# Tuning a nanobody against a Mesorhizobium repeat protein

The target, a tetratricopeptide repeat protein (or one domain of it) from an unclassified Mesorhizobium: MTIGDYDGAIADYDKAIGLSPGVAKMRVDRGIVWMAKGDAKRAPADFDMAIQIDRNSPGGYFGRGLVQARAGDHDGAIANFNHAIKLYPNYADAYTFRGRSWEAKGNHKRAEADRKRALSLGAN

The starting binder, a 116-residue nanobody: QVQLVESGGGLVRTGGSLRLSCAASGSSLILYTVKWYRQAPGLQREWIATIGLSGSTRYASSVEGRFTGSRENEETVYLYLNNLEPEDTAVYYCEVTLYRLGRSYWGQGTQVTVSS

Structure prediction before any mutation:
Amino acid sequence: MTIGDYDGAIADYDKAIGLSPGVAKMRVDRGIVWMAKGDAKRAPADFDMAIQIDRNSPGGYFGRGLVQARAGDHDGAIANFNHAIKLYPNYADAYTFRGRSWEAKGNHKRAEADRKRALSLGAN
Amino acid sequence: QVQLVESGGGLVRTGGSLRLSCAASGSSLILYTVKWYRQAPGLQREWIATIGLSGSTRYASSVEGRFTGSRENEETVYLYLNNLEPEDTAVYYCEVTLYRLGRSYWGQGTQVTVSS
């Protein structure tokens, strides 16, 4: 099976967004597909729009953090993961990826603390 | 577009070791949970390992202690097969699941053959 039928997924999200443009979750989900496809412009645009639609949705901040981490901006990524965690303190995936950014910065103690917290919250 | 490829299979004697790879050409697996399965001739596909987004691992009892999964970089997930026995002969597959979205993809498989 071929990984990455991203164009089909994008088309499905484009249709869903057209039908319900005020749903922040759909922007977050499309942004994740753009991330998987490696599109450095469209992924952050979708995450920014999700935050504009719902400023209390942790998914948009988490997505921004992912974009920044992939670009090597681990300080910016950690700030956005912090914001996602503030909005949803049990956000296991935000701890997972914040830990990976701490690891990238060489802060192994904070990386391990985040990994442990994510596992305690049910992260795989 | 992007293809998921297992590799590293081959013929090995009882007691031998292999390293299997699960990789997406030109793409990162950082956003994917990775599961390993195997299918021996005439049998149903069997789950054997999960490597989560954090790098955490879980194993089927049949392989625990002998097989180790790891994320060593962003593009490839490995499964180290140690102390292989003829019963481990199978086609080995990786399944990757994109974070949050639940979409799963499978590779074509890699053959592992363990001779007595």

The site is mostly helical. It offers hydrophobic side chains such as target I32, F62 and F97, charged ones such as D29, D93 and R100, and loops at both ends of the chain, which finishes at N124. Residues are numbered sequentially along each chain, without an antibody numbering scheme.

Every structure and effect described here is a computed prediction, untested by experiment. Each variant is compared with the baseline, meaning the best design so far, and mutations always refer to the binder.

## 1. S54N

For binding to the target, is the S54N variant an upgrade or a downgrade? Neither; it is predicted to be a sideways move.

S54, in CDR2, makes a backbone-to-backbone hydrogen bond with target N124. Asparagine keeps that bond and adds packing against target T96 and N124, but the extra contact brings no clear benefit. The baseline keeps serine.

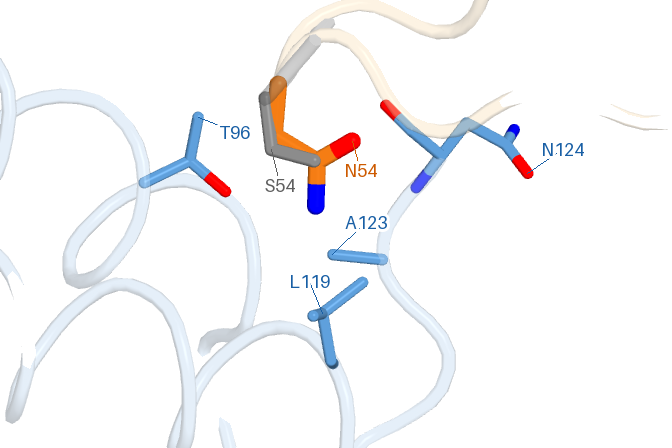
S54N beside target T96, L119, A123 and N124, with the old side chain gray, the new one orange and target residues blue. Here and below, any dashes link polar atoms that lie close in one sampled model; the text counts only contacts that most of the models share.

## 2. Y32T

Would Y32T hurt how this binder sticks to the target? No, it likely has no real effect.

In CDR1, Y32 rests against target I3 and hydrogen-bonds to target Y6. The shorter threonine holds neither contact. Other contacts shuffle, including a new salt bridge from binder E74 to target R70, which may offset the loss. Tyrosine stays.

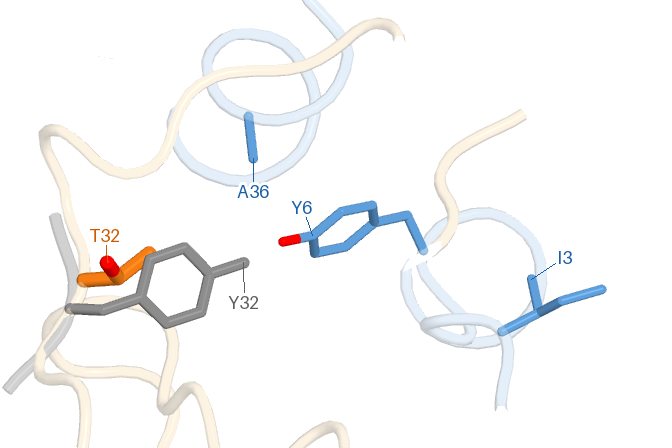
Y32T with target I3, Y6 and A36.

## 3. G52L

Does G52L strengthen binding to the target? No, predicted binding stays about the same.

G52, in CDR2, only grazes target N124, whereas leucine packs against it. There seems to be room for a side chain, though a greasy one may have little to gain from a polar partner. The mutation is not kept.

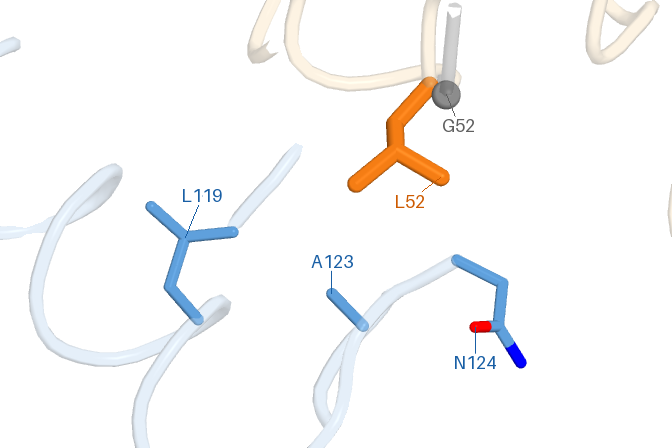
G52L near target L119, A123 and N124.

## 4. Y99K

Is Y99K an upgrade? No, it is a predicted downgrade.

Y99, in CDR3, nestles against target I32, F62 and D93 and hydrogen-bonds to target Y91 and D93. Lysine might look like a partner for the aspartate, but this variant has no reliable pose from which to read contacts. A flexible, charged side chain is plausibly a poor substitute for a ring on the hydrophobic part of this patch. Y99 remains.

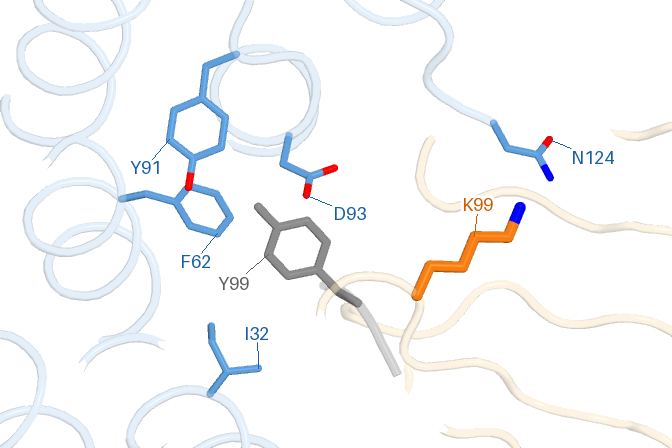
Y99K with target I32, F62, Y91, D93 and N124.

## 5. L101F

If L101F were made, would you call the result a stronger or weaker binder? Neither; it is expected to be comparable to before.

L101, in CDR3, lies against target D29 and I32. Phenylalanine settles on target Y13 and V33 instead, with several polar contacts appearing elsewhere. This looks like one serviceable packing arrangement traded for another, and the baseline is unchanged.

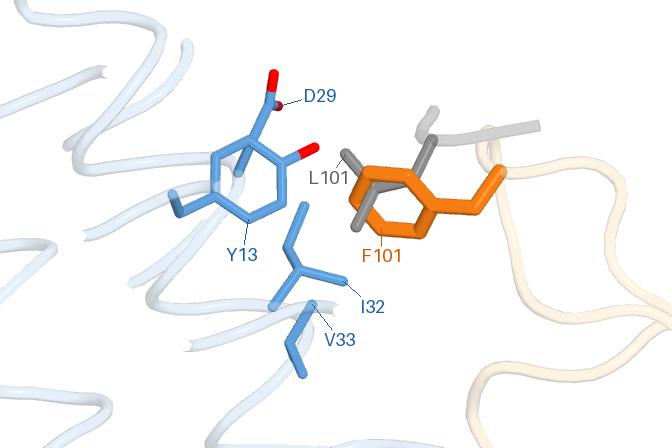
L101F among target Y13, D29, I32 and V33.

## 6. Y32A

For binding, is the Y32A variant an upgrade or a downgrade? Neither, according to the prediction.

Alanine gives up the tyrosine's contacts with target I3 and Y6. Nearby, binder S27 picks up packing on Y6 and binder S28 forms a backbone hydrogen bond with target A36. With two small replacements tolerated, the ring looks dispensable in this baseline, although removing it earns nothing and it stays.

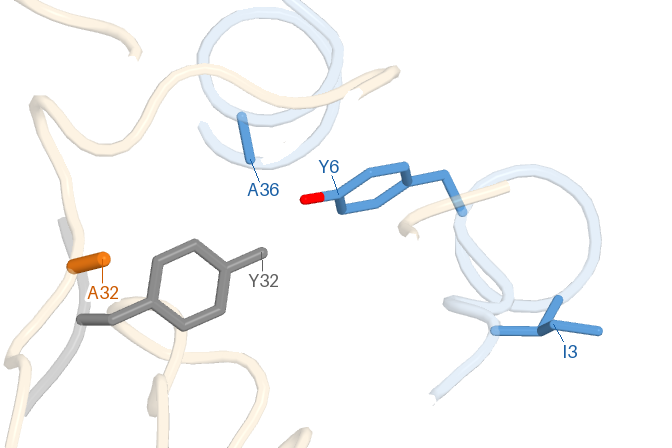
Y32A alongside target I3, Y6 and A36.

## 7. L31T

Would L31T hurt the binder's hold on the target? Yes, it is predicted to hurt.

L31, in CDR1, sits on a hydrophobic pair, target L66 and F97. The threonine variant cannot be placed with confidence, so its contacts are unknown. A shorter, more polar side chain probably covers that surface less well. The baseline keeps leucine.

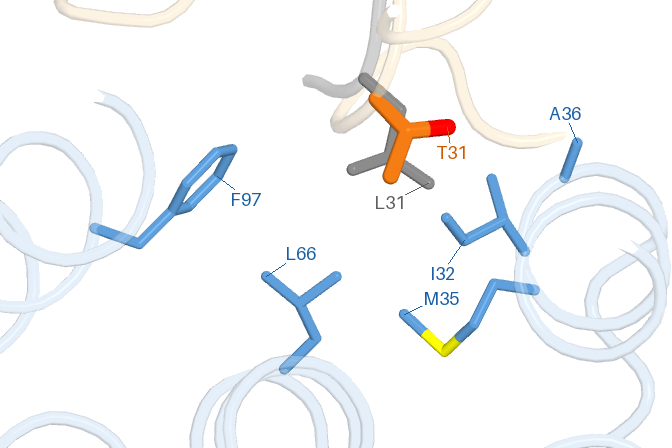
L31T with target I32, M35, A36, L66 and F97.

## 8. R103S

Does R103S strengthen binding? No, modelled binding is about level.

R103, in CDR3, packs against target A9, and serine makes no lasting contact. The arginine has no salt bridge in this baseline, so there is apparently little to lose. It is left in place.

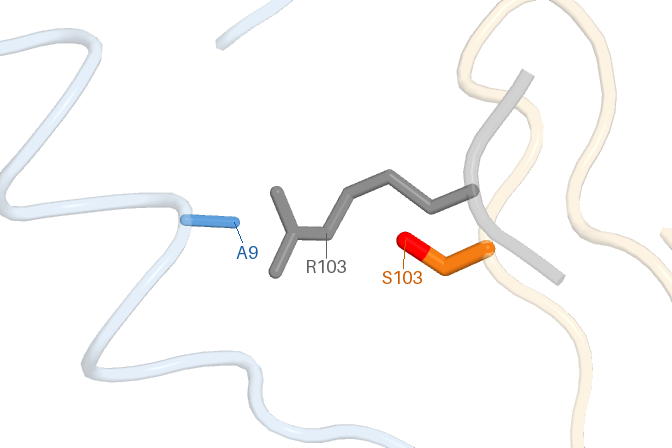
R103S next to target A9.

## 9. R100K

Is R100K an upgrade? No, the prediction makes it more of a sidegrade.

Binder R100, in CDR3, packs on target V28 and forms a salt bridge with target D29, but also lies near the like charge of target K25. Lysine pairs with target D93 instead, while binder L101 loses touch with target I32. Swapping one acidic partner for another seems to be an even trade, and arginine stays.

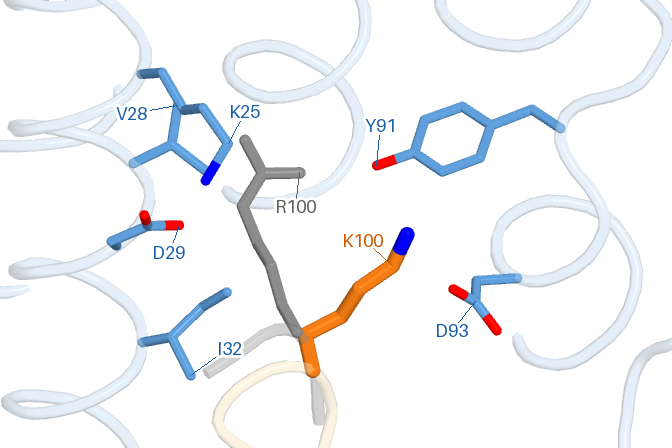
R100K with target K25, V28, D29, I32, Y91 and D93.

## 10. L31Y

With L31Y, would you call the result a stronger or weaker binder? Stronger, by a large predicted margin.

Leucine contacts target L66 and F97, while tyrosine keeps F97 and reaches target M35. A broad aromatic ring suits methionine and phenylalanine neighbors, and together with the threonine result this suggests that the position rewards hydrophobic bulk.

CDR3 adjusts too. Binder L98 packs on target V33, binder R103 gains a salt bridge with target D12, and binder R100 moves from target D29 to D93, away from K25. Some of the gain may come from this wider resettling. L31Y joins the baseline.

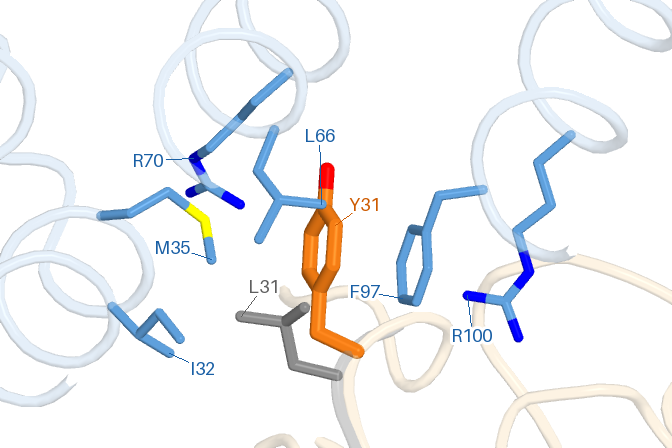
L31Y among target I32, M35, L66, R70, F97 and R100.

## 11. S54N

On the baseline carrying Y31, is the S54N variant an upgrade or a downgrade? A predicted downgrade.

Here S54 holds the backbone of target N124 through both its own backbone and its side chain. Asparagine loses those hydrogen bonds, bonding to the backbone of target A123 and packing against T96, L119 and A123. The likely cost is displacing a serine that is already well placed. The mutation is dropped.

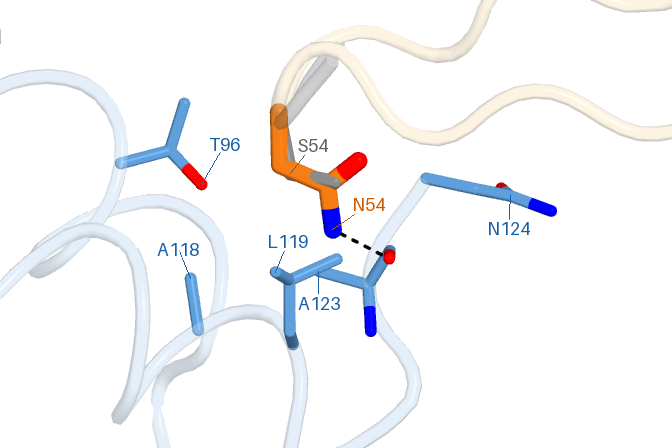
S54N with target T96, A118, L119, A123 and N124.

## 12. L53R

Would L53R hurt how the binder sticks? No, it should help, going by the prediction.

L53, in CDR2, uses only its backbone, hydrogen-bonding to target R100 and N124. Arginine keeps the N124 bond, packs against that residue and forms a salt bridge with target D93 in place of the R100 contact. Putting an idle side chain to work on a nearby acid is the probable source of the gain.

Binder I30 also gains packing on target F97, while binder V2 lets go of target I3. L53R is carried forward with L31Y.

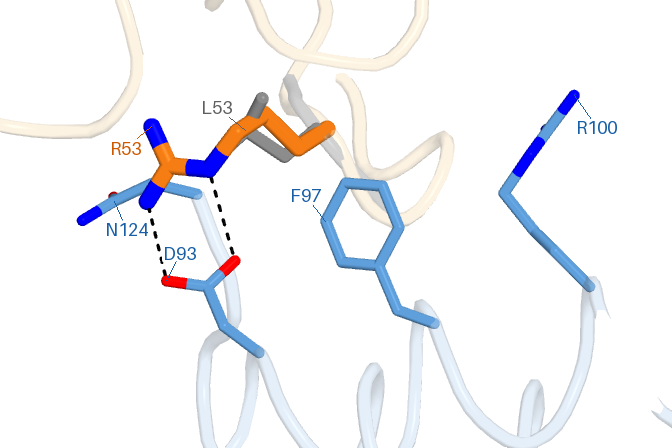
L53R beside target D93, F97, R100 and N124.

## 13. R100Y

Does R100Y strengthen binding? No, predicted binding gets weaker.

In this baseline, binder R100 has no steady contact with the target, and neither does tyrosine, so direct contacts do not explain the drop. Next door, binder Y99 gains packing on target F97 and loses its hydrogen bond to Y91. Since lysine was tolerated earlier, positive charge near this acidic surface may matter. Arginine is retained.

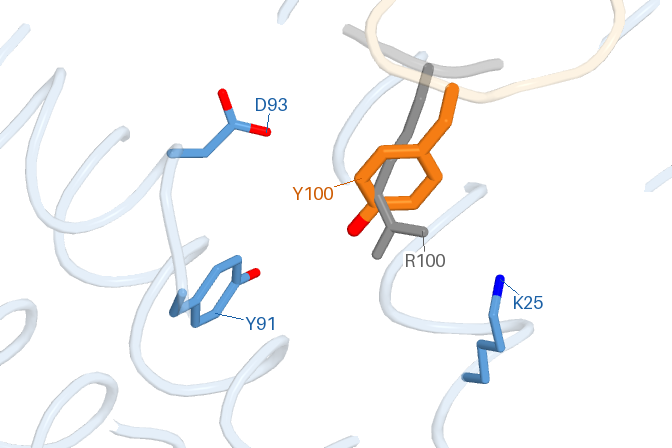
R100Y near target K25, Y91 and D93.

## 14. G52N

Is G52N an upgrade? No, it is modelled as a downgrade.

Glycine just brushes target N124. Asparagine finds no stable partner, and neighboring binder R53 loses its backbone-to-backbone bond with N124. Size alone is an unlikely cause, given that leucine was tolerated in the starting design. Asparagine may instead disturb how this version of the loop meets the target's tail. Glycine stays.

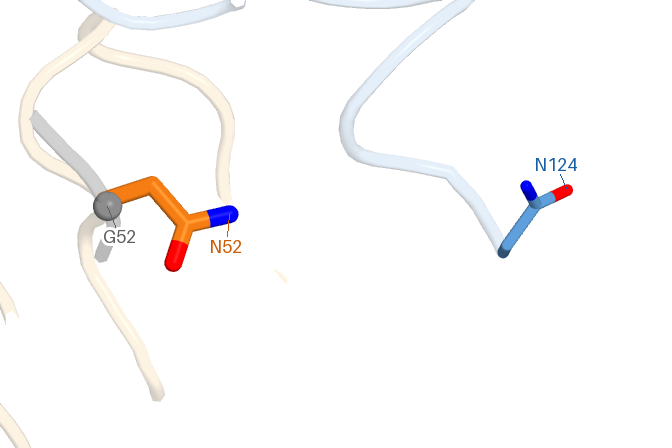
G52N next to target N124.

## 15. Y99I

If Y99I were made, would the binder be stronger or weaker? Neither; it is computed to be comparable.

Isoleucine preserves the tyrosine's packing on target I32, F62 and D93, adds F97, and gives up the hydrogen bond to target Y91. Binder R100 also regains its salt bridge with target D29. Hydrophobic coverage appears to count for more here than the ring or its hydroxyl. With nothing gained overall, the baseline keeps tyrosine.

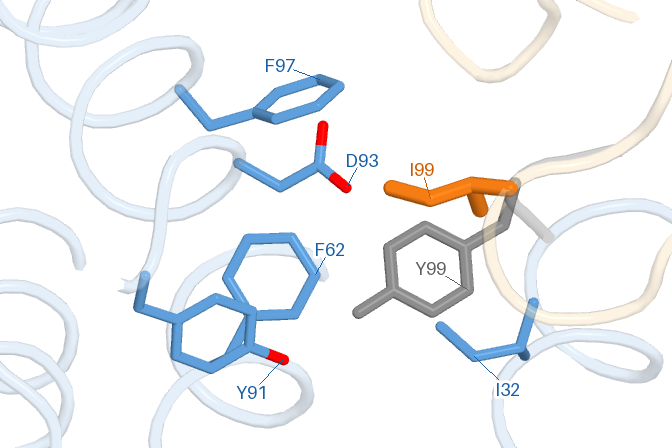
Y99I with target I32, F62, Y91, D93 and F97.

## 16. S54N

On the baseline carrying Y31 and R53, is the S54N variant an upgrade or a downgrade? A predicted upgrade.

S54 now only skims the target's C-terminal region. Asparagine hydrogen-bonds to the backbones of target A118 and G122, packs against L119 and N124, and bonds to N124 through its own backbone. Binder R53 rearranges its hydrogen bonds with N124 as well.

The same mutation has now been neutral, harmful and helpful. A reasonable reading is that it pays when serine has little to lose and the loop positions the amide to reach exposed target backbone. S54N enters the baseline.

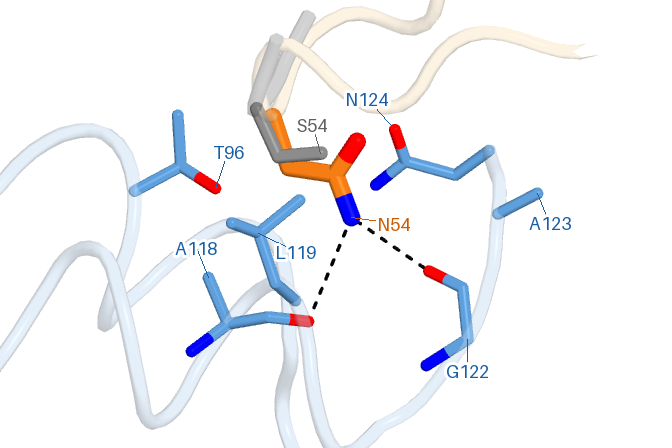
S54N among target T96, A118, L119, G122, A123 and N124.

## 17. Y99D

Would Y99D hurt the binder's grip? Yes, it is predicted to hurt badly.

Tyrosine's packing on target I32, F62 and D93 disappears, along with its bond to Y91, and aspartate only just reaches target Y13. The whole pose shifts, costing binder Y32 its hydrogen bond to target Y6. A short, negative side chain probably cannot cover the hydrophobic patch and would be repelled by D93. The mutation is discarded.

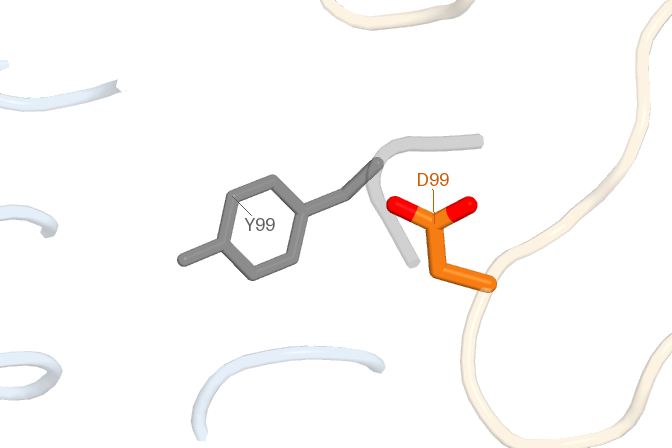
Y99D, with the previous binder superimposed on the new pose.

## 18. I30T

Does I30T strengthen binding? No, predicted binding gets much weaker.

I30, in CDR1, packs against target F97 and R100. Threonine loses both packing contacts and makes only a backbone hydrogen bond to R100. Binder T33 and R53 also each lose a contact with target N124. Both side chains are beta-branched, so the loss likely comes from trading hydrophobic surface for a hydroxyl. Isoleucine stays.

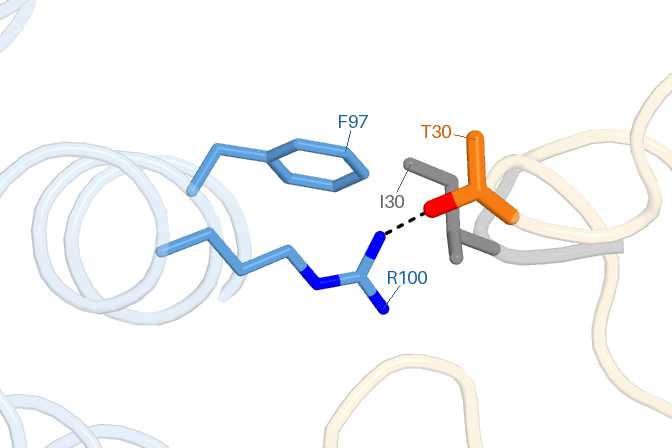
I30T beside target F97 and R100.

## What this target wants from a binder

The best design carries L31Y, L53R and S54N. Its interface is modelled with confidence, and it is predicted to bind far better than the start.

Its sequence is: QVQLVESGGGLVRTGGSLRLSCAASGSSLIYYTVKWYRQAPGLQREWIATIGRNGSTRYASSVEGRFTGSRENEETVYLYLNNLEPEDTAVYYCEVTLYRLGRSYWGQGTQVTVSS

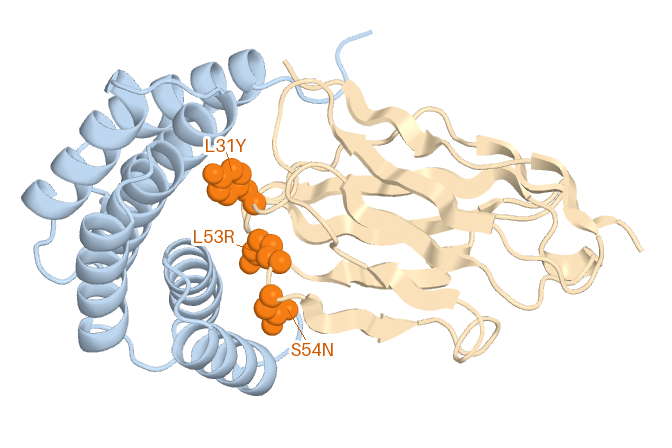
The final complex, with the target pale blue, the binder pale orange and the side chains that differ from the start as orange spheres.

The predictions favor hydrophobic side chains at three binder positions: isoleucine at 30 against target F97 and R100, tyrosine at 31 across target M35 and F97, and tyrosine or isoleucine at 99 on target I32 and F62. Around that core, they favor arginine at 53 to pair with target D93. Asparagine at 54 can then hydrogen-bond to the target's C-terminal backbone, but it helps only in the design that already has both Y31 and R53.

Binder positions 32, 101 and 103 look more forgiving, though they were varied only in the starting design. The predictions argue against threonine at 30 or 31, either charge at 99, asparagine at 52, and tyrosine in place of the basic residue at 100.